Antibody edits against a Devosia dienelactone hydrolase domain-containing protein

The surface this antibody covers combines a helical patch, bearing aromatic and aliphatic side chains, with neighbouring loops rich in acidic and polar residues. The target is a dienelactone hydrolase domain-containing protein from an unclassified Devosia, and the binder is an Fv.

Target sequence: MTEQLEIVLPPDGSGPGVLVIHPWWGCNQTVLDFGRRLAERGFVVGLADAFEGNVATERDTAQGLLERYWQSAPALLADNVRTLAAHAAVTGGVSGLGFSFGGFQLLQLQEELPLRRVVTYYADREVRLKVPVLGHFAETDPFADDQDGMIRKLEAAGAPSTAIVYPHTTHWFAEADRPEYDAAAAEAAFERSVAFLRAD

Starting design: VH: EVKLVESGGGLVKPGGSLKLSCAASGFNFRIYRMSWVRQTADKRLEWVASINLENKARYSGSVKGRFTISRDIARNILYLQMSSLRSEDTAMYYCARIFIYDPGMHHWGQGTLVTVSS VL: DVVVTQTPLSLPVSLGDQASISCRSSEVFKSRHRKLFLEWYLQKPGQSPKLLIYKASDRYPGVPDRFSGSGSGTDFTLKISRVEAEDLGVYYCFDSYIKTRKFGGGTKLEIK

The predicted pose of the binder on its target:
């Protein structure tokens, strides 16, 4: 794997690492802006791109990208974690933050690699939790496989792991380019994510 | 072209067993949740079982403990192992796919008939 | 116990008529997004069921615009503005919520 990971430095030039993994829409401008905003809060941010620069705005295109890159994405994302962890600007460990598909991937990666913490947006997966996880969930999510089961798993793990359900939201609520976007929920989730990622 | 083909149906006595197969082609089997749905002679539809990307299974109350859903990802085959069959299990059995991030059973097979009779 | 009820069970029509089919699904939780789990299927004679409407109102690609779905909460409706011969068959609503997963009893749309 090559050093193709885009990395955004915080104002002070160094800090804890966070790998940001995009939803099935790809690493689009919304994800890039999210990552830059996160870097401004003191993190060295890696912006994963499992789709070779391809992005989608429509469901059928997004499905095609997911089908094309599903097989290769886990190995590429694992390499992105290692690349970020080896980066000279990273102090301490590397955490992950992921939306939908990205959260699904991180839930598996945390079982296999030494991630420090994981933040997920509207993601569930049947995994053993080996690190603290903050889960952000929509109140009503038709795309979820077992959201209630994931919430119970996070609650059973106890602090610092936690699950937050956002009233009046659905899948994609944190992505500013989507019609599902809920600005109040997205802002609350972002601030909770920053606090969680800073904690020891 | 997306294609789902069920097979393995037939006549079986009460208490017997039968294994259904659903051969899938034209898509990446790994990124779809799969379901079995059955249709009785009165045309009622009943969801039977579902399996997710990580082989976690769910069952309707009417079949839980008697049926097992599984899949072979390498061969693109979904299975339904049925045991302790009852006359009420007589139905046309369909497999259907659900994309991970798009609700609804978008594609269905043509079905395979299971008849449970003495 | 959760019940999904469809009415009518049989709907005789002439070609060109408007048709309306009702689905009532017991509410297991309150949410303005409840409708995201309500789907409609059509099974034409000799065929397997096919997805027609999802999220209560969104047409699956290729479904003609004479089909429209509406409703929220516990009550949902499928309308056909002008029935054509290819529309004949049995219509099913389906509540896909994980704690429900039940079909309505079906509505047979047939020629008078």
């Amino acid at each position: 794997m090559t050093e193709q990971l885009e990395i955004v430095l915080p104002p002070d030039g160094s800090g804890p690492g966070v790998l940001v993994i995009h939803p099935w829409w790809g690493c689009n401008q919304t994800v890039l802006d999210f990552g830059r905003r996160l870097a401004e809060r003191g993190f060295v941010v890696g912006l994963a791109d499992a789709f070779e620069g391809n992005v989608a705005t429509e469901r059928d295109t997004a499905q095609g990208l997911l089908e094309r890159y599903w097989q290769s994405a886990p190995a590429l994302l694992a390499d992105n974690v290692r690349t970020l962890a080896a980066h000279a600007a990273v102090t301490g460990g590397v955490s992950g933050l992921g939306f939908s598909f990205g959260g699904f991937q991180l839930l598996q990666l945390q079982e296999e690699l030494p991630l420090r913490r994981v933040v997920t947006y509207y993601a569930d997966r049947e995994v053993r939790l080996k690190v603290p996880v903050l889960g952000h969930f929509a109140e009503t999510d038709p795309f979820a496989d077992d959201q209630d089961g994931m919430i119970r798993k996070l609650e059973a793990a106890g602090a610092p792991s936690t699950a937050i359900v956002y009233p009046h939201t659905t899948h994609w609520f944190a992505e500013a380019d989507r019609p599902e976007y809920d600005a109040a929920a997205a802002e609350a989730a972002f601030e909770r994510s920053v606090a969680f990622l800073r904690a020891d | 072209e997306v294609k789902l083909v069920e097979s393995g149906g037939g006549l079986v006595k009460p208490g017997g067993s039968l294994k259904l197969s659903c051969a899938a082609s034209g898509f990446n089997f790994r990124i779809y949740r799969m379901s079995w749905v059955r249709q009785t002679a009165d045309k009622r539809l009943e969801w039977v079982a579902s399996i997710n990307l990580e082989n976690k299974a769910r069952y309707s109350g009417s079949v839980k403990g008697r049926f097992t859903i599984s899949r072979d990802i390498a061969r693109n085959i979904l299975y339904l192992q049925m045991s302790s069959l009852r006359s009420e299990d007589t139905a046309m059995y369909y497999c259907a796919r659900i994309f991970i991030y798009d609700p609804g059973m978008h594609h269905w097979g043509q079905g395979t008939l299971v008849t449970v009779s003495s | 116990d959760v019940v999904v009820t469809q009415t009518p069970l049989s709907l005789p029509v002439s070609l060109g008529d408007q048709a309306s089919i009702s689905c009532r699904s017991s509410e297991v939780f309150k949410s303005r997004h409840r409708k995201l789990f309500l789907e409609w299927y059509l099974q034409k004679p000799g065929q397997s069921p096919k997805l027609l409407i999802y999220k209560a109102s969104d047409r699956y690609p290729g479904v003609p615009d004479r089909f429209s779905g509406s409703g929220s909460g516990t009550d949902f409706t499928l309308k056909i503005s002008r029935v054509e011969a290819e529309d004949l068959g049995v219509y099913y609503c389906f509540d896909s919520y994980i704690k429900t997963r039940k079909f309505g009893g079906g509505t047979k749309l047939e020629i008078k």

All structures are computed, and every effect described comes from how a modelled interface scores, with nothing measured. Residues are numbered sequentially along each chain, not by an antibody scheme. Each mutant is compared with the baseline, the best design up to that point.

1. What does light-chain Phe29Trp do in CDR-L1? Prediction: Binding is essentially unchanged, and the starting design remains the baseline. Neither ring makes steady contact with the target, so the extra bulk apparently has nothing to engage.

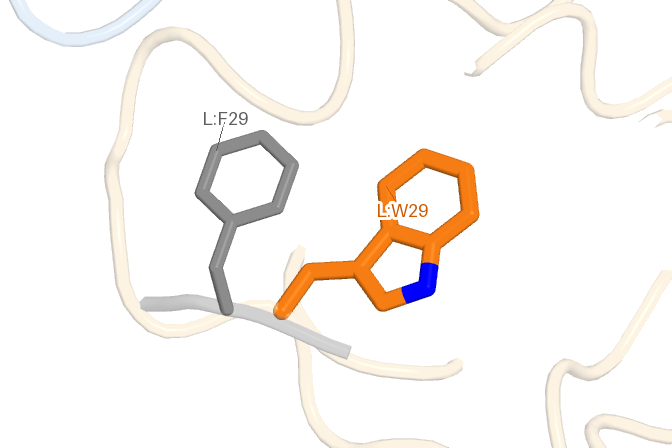
Light-chain Phe29Trp, with the old side chain in gray and the new in orange; target residues, blue in the close-ups, are too distant to appear here. Each close-up shows one of several predicted models, with close polar atoms joined by dashes; only those that persist from model to model count as bonds in the text.

2. How does light-chain His33Tyr fare in the same loop? Prediction: Binding is improved, and this mutant becomes the baseline. Like histidine, tyrosine lies against target Thr140, His168, Thr169 and Thr170, but it loses the hydrogen bond to the His168 backbone. Some heavy-chain polar contacts also disappear. The larger ring may cover this patch better, though the contacts alone do not explain the gain.

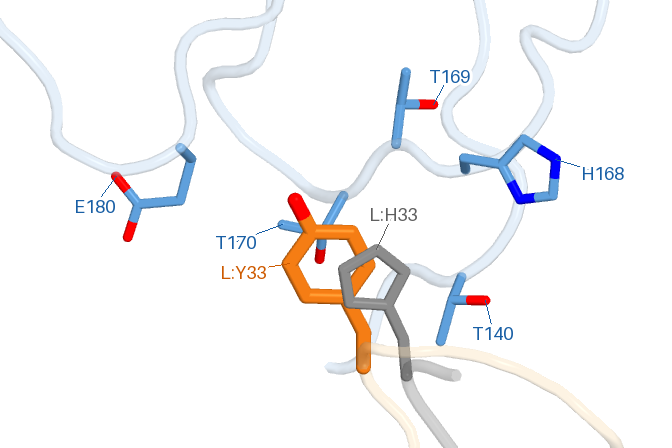
Light-chain His33Tyr with target Thr140, His168, Thr169, Thr170 and Glu180.

3. Does light-chain Ile98Lys matter in CDR-L3? Prediction: The mutant scores level with the baseline and is not kept. Isoleucine only grazes target Asp145, and lysine finds no lasting partner despite the acidic residue nearby.

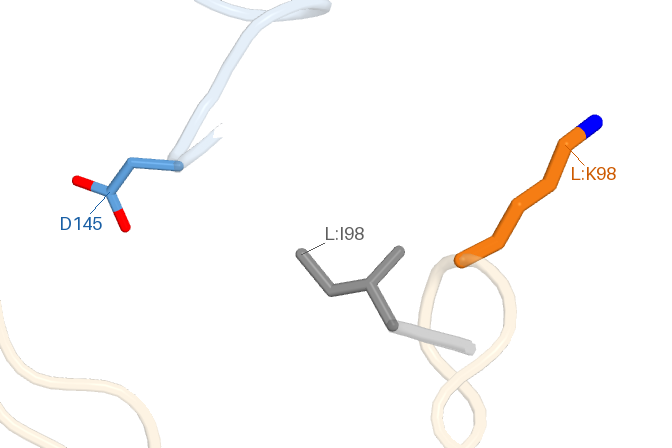
Light-chain Ile98Lys with target Asp145.

4. What follows from heavy-chain Leu53Arg in CDR-H2? Prediction: It scores below the baseline and is dropped. Both side chains rest on target Trp70, but with arginine, heavy-chain Phe99 loses target Gln63, and heavy-chain Tyr101 trades target Phe101 for Phe143. A long, charged side chain may disturb the fit around this hydrophobic spot.

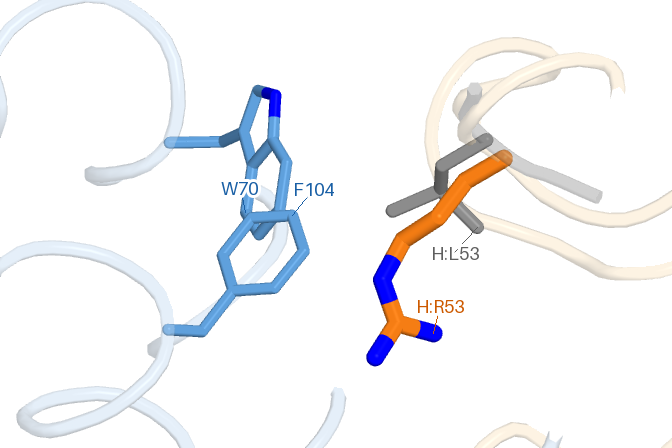
Heavy-chain Leu53Arg with target Trp70 and Phe104.

5. What happens with light-chain Tyr33Ile? Prediction: Binding is greatly reduced, so tyrosine stays. Isoleucine keeps target Thr140 but loses His168, Thr169 and Thr170, and light-chain Ser31 no longer hydrogen-bonds to target Thr140. A short, branched side chain seems unable to span the surface that either ring covers.

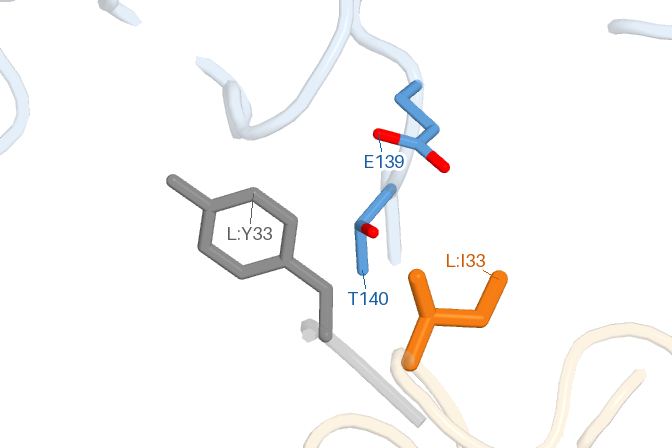
Light-chain Tyr33Ile with target Glu139 and Thr140.

6. And light-chain Tyr33Arg? Prediction: This edit destabilizes the complex and is discarded. Arginine merely brushes target Glu139 and Thr140, giving up the His168 to Thr170 stretch, and the light-chain Ser31 hydrogen bond goes again. Taken together, the residues tried here suggest that an aromatic ring matters more than length or hydrophobicity alone.

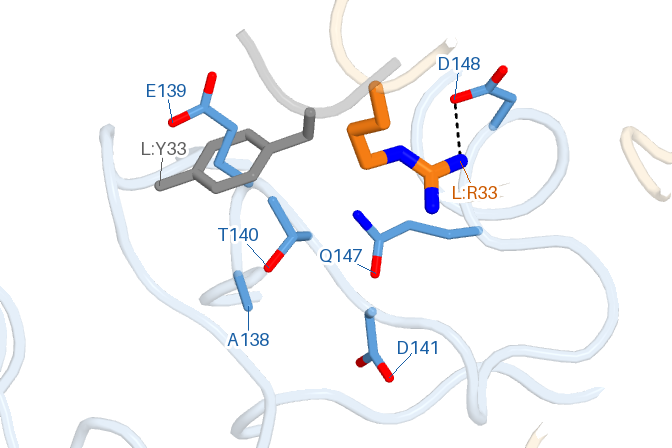
Light-chain Tyr33Arg with target residues including Glu139, Thr140, Asp141 and Asp148.

7. What does heavy-chain Pro103Phe do in CDR-H3? Prediction: The mutant scores above the baseline and replaces it. Proline in the baseline contacts target Phe143, whereas phenylalanine covers Pro142 as well. Heavy-chain Leu53 and Glu54 also settle against target Phe104. A broad nonpolar ring plausibly suits the exposed proline and phenylalanine of this target loop.

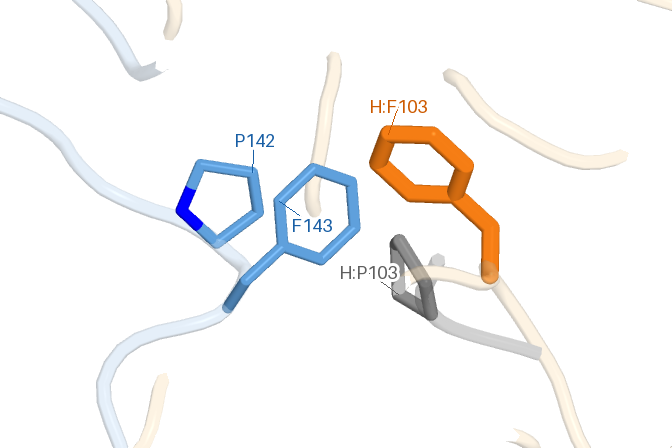
Heavy-chain Pro103Phe with target Pro142 and Phe143.

8. How does heavy-chain Tyr101Ser affect the complex? Prediction: Binding is sharply reduced, and the edit is rejected. Tyrosine nestles among target Trp24, Leu66, Phe101 and Phe143, hydrogen-bonding to target Ser100 and the Phe101 backbone. Serine retains only the Phe143 contact. It has a hydroxyl too, but probably lacks the reach and bulk to fill this largely aromatic pocket.

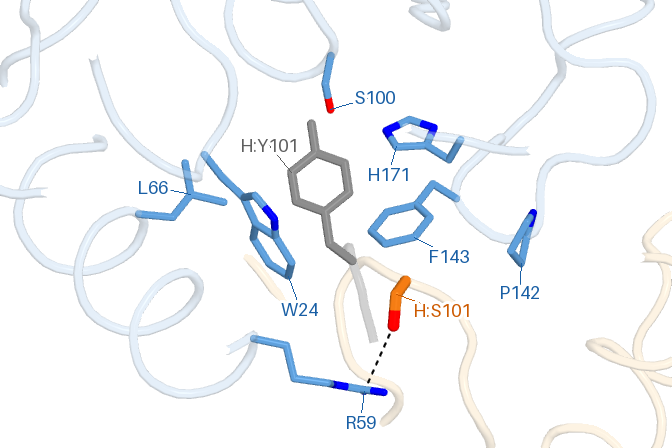
Heavy-chain Tyr101Ser with target residues including Trp24, Leu66, Ser100 and Phe143.

9. What about heavy-chain Phe103Glu? Prediction: It scores far below the baseline, so phenylalanine stays. The packing against target Pro142 and Phe143 vanishes, and glutamate makes no stable contact in its place. A carboxylate is probably a poor match for a nonpolar surface that both proline and phenylalanine can touch.

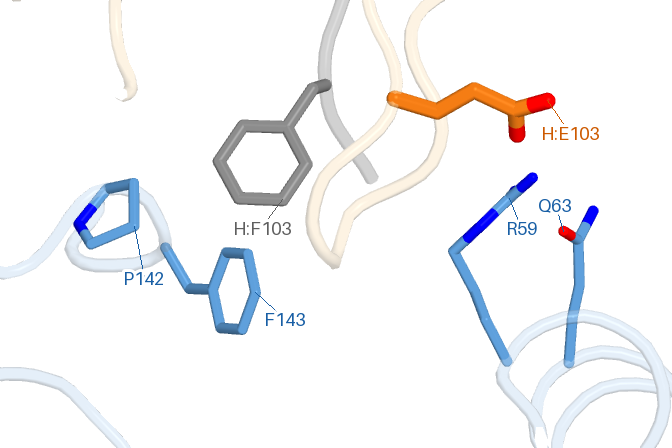
Heavy-chain Phe103Glu with target Arg59, Gln63, Pro142 and Phe143.

10. Does light-chain Ile98Val make a difference? Prediction: Binding is about the same, and the baseline stands. Isoleucine skims target Ala144 and Asp145, while valine has no steady contact. As with lysine, the result suggests that this position contributes little.

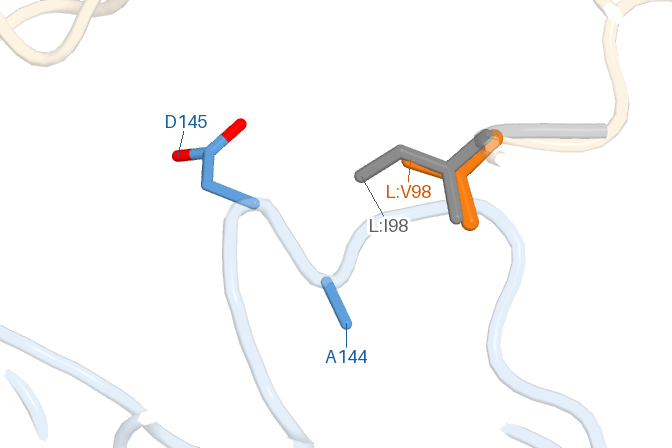
Light-chain Ile98Val with target Ala144 and Asp145.

11. What comes of heavy-chain Phe99Gly in CDR-H3? Prediction: The complex is strongly destabilized, and the edit is not kept. Phenylalanine sits against target Trp24, Gln63 and Leu66. The glycine mutant cannot be placed reliably on the target, so its contacts are unknown. Losing the ring and loosening the loop could both contribute.

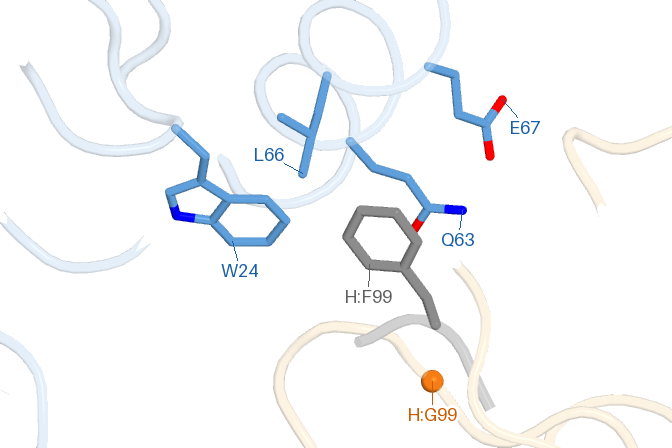
Heavy-chain Phe99Gly laid onto the earlier design's pose, with target Trp24, Gln63, Leu66 and Glu67.

12. How does light-chain Phe29Ser compare? Prediction: It scores on a par with the baseline, which is retained. Phenylalanine now makes glancing contact with target Thr140, and serine makes none that lasts. Since tryptophan is also neutral, size seems unimportant here.

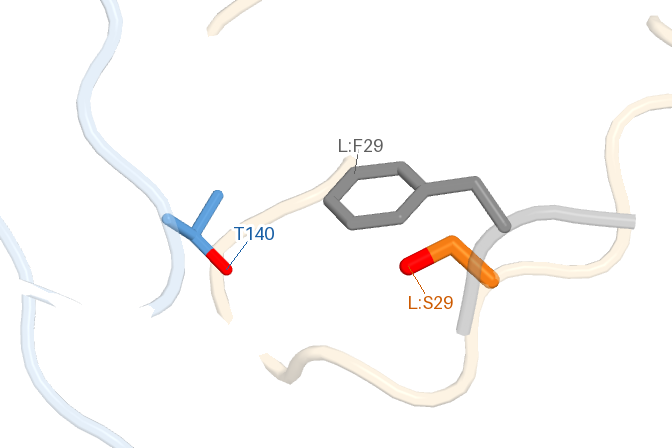
Light-chain Phe29Ser with target Thr140.

13. What is the effect of light-chain Leu36Ala in CDR-L1? Prediction: Binding is much reduced, and leucine stays. Leucine leans on target Pro142, whereas alanine contacts Thr140 instead. Hydrogen bonds from light-chain Ser31 to target Thr140 and from heavy-chain Arg58 to the target Asp145 backbone are lost. Leucine's bulk may help hold the binder in register along this loop.

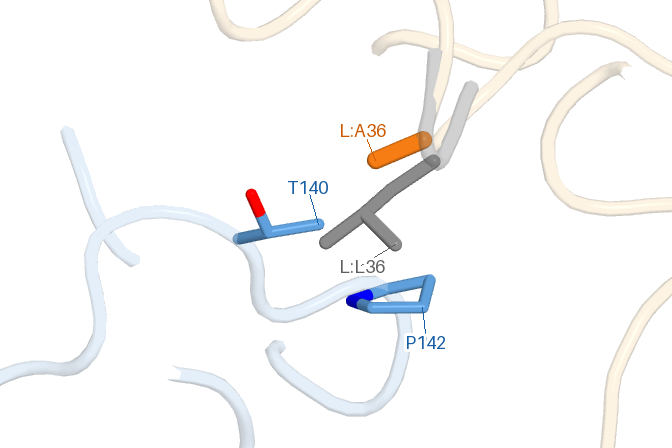
Light-chain Leu36Ala with target Thr140 and Pro142.

14. What does heavy-chain Glu54Gln change in CDR-H2? Prediction: Binding is effectively unchanged, so the edit is not carried forward. Glutamine loses the salt bridge to target Arg125 but still packs against it and Phe104, adding contact with target Glu126 and a hydrogen bond to its backbone. These changes may offset one another.

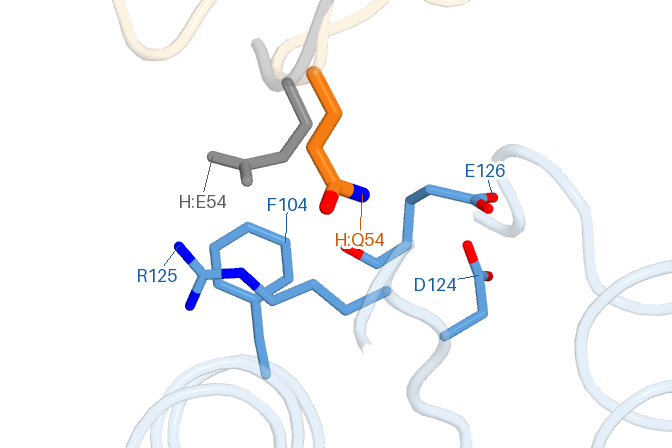
Heavy-chain Glu54Gln with target Phe104, Asp124, Arg125 and Glu126.

15. How does heavy-chain Ile100Tyr fare in CDR-H3? Prediction: The mutant falls far below the baseline and is set aside. Isoleucine fits against target Leu66 and Trp70, while tyrosine only brushes target Gln63, Phe104 and Asp145. Neighbouring heavy-chain Phe99 also loses target Trp24 and Leu66. The ring is probably too large for the space and displaces the loop.

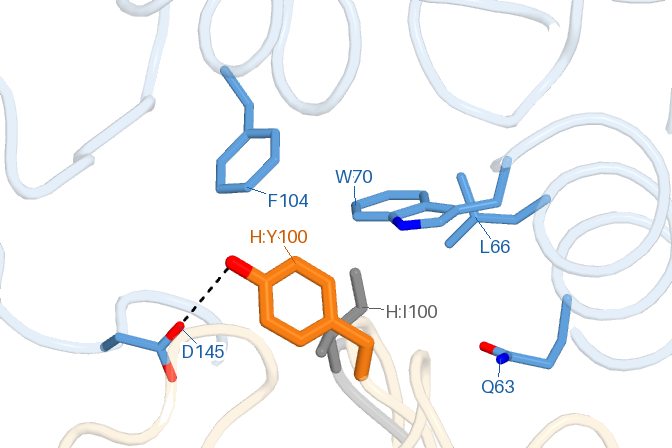
Heavy-chain Ile100Tyr with target Gln63, Leu66, Trp70, Phe104 and Asp145.

16. What does heavy-chain Asn28Leu do in CDR-H1? Prediction: The edit stabilizes the complex and joins the baseline. Asparagine hardly reaches target Glu67 and Trp70. Leucine packs against both, and its backbone hydrogen-bonds to Glu67. A nonpolar side chain likely suits the tryptophan ring and the aliphatic stem of the glutamate.

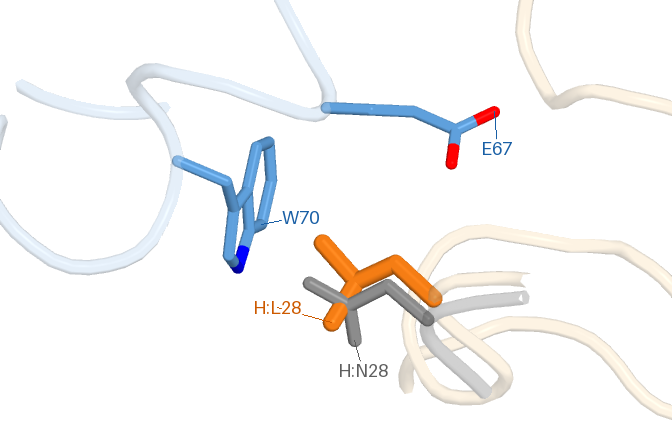
Heavy-chain Asn28Leu with target Glu67 and Trp70.

The best design overall carries heavy-chain Asn28Leu/Pro103Phe and light-chain His33Tyr. It scores far above the starting design, with a confidently modelled interface.

Final design: VH: EVKLVESGGGLVKPGGSLKLSCAASGFLFRIYRMSWVRQTADKRLEWVASINLENKARYSGSVKGRFTISRDIARNILYLQMSSLRSEDTAMYYCARIFIYDFGMHHWGQGTLVTVSS VL: DVVVTQTPLSLPVSLGDQASISCRSSEVFKSRYRKLFLEWYLQKPGQSPKLLIYKASDRYPGVPDRFSGSGSGTDFTLKISRVEAEDLGVYYCFDSYIKTRKFGGGTKLEIK

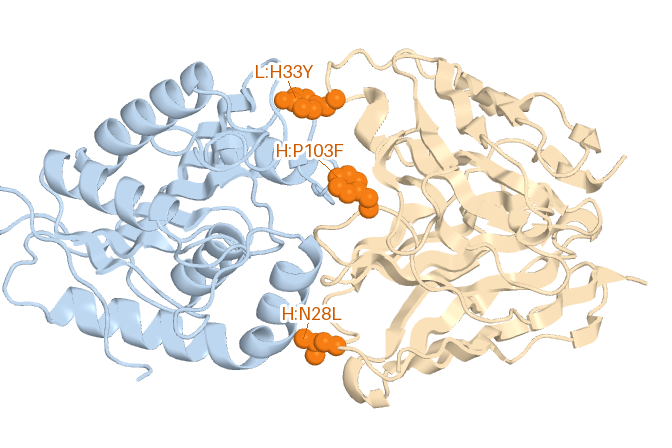
The whole final complex, with the target in pale blue, the binder in pale orange and side chains that differ from the start as orange spheres.

The predictions favor a binder centred on CDR-H3. Heavy-chain Phe99 and Tyr101 supply rings to the region around target Trp24 and Leu66, compact heavy-chain Ile100 fits beside Leu66, and heavy-chain Phe103 covers target Pro142 and Phe143. Around target Trp70, leucines are favored at heavy-chain 28 and 53. On the light chain, the models prefer an aromatic ring at 33, tyrosine over histidine, against target Thr140, Thr169 and Thr170, and leucine at 36 against target Pro142.

Heavy-chain Arg33, Lys56 and Arg58 form modelled salt bridges with target Asp145 or Asp146, though no edit tests them. Heavy-chain 54 accepts glutamate or glutamine, and light-chain 29 and 98 tolerate the changes tried. The predictions argue against very small side chains at heavy-chain 99 and 101 or light-chain 36, a bulky ring at heavy-chain 100, arginine at heavy-chain 53, glutamate at heavy-chain 103, and giving up the ring at light-chain 33.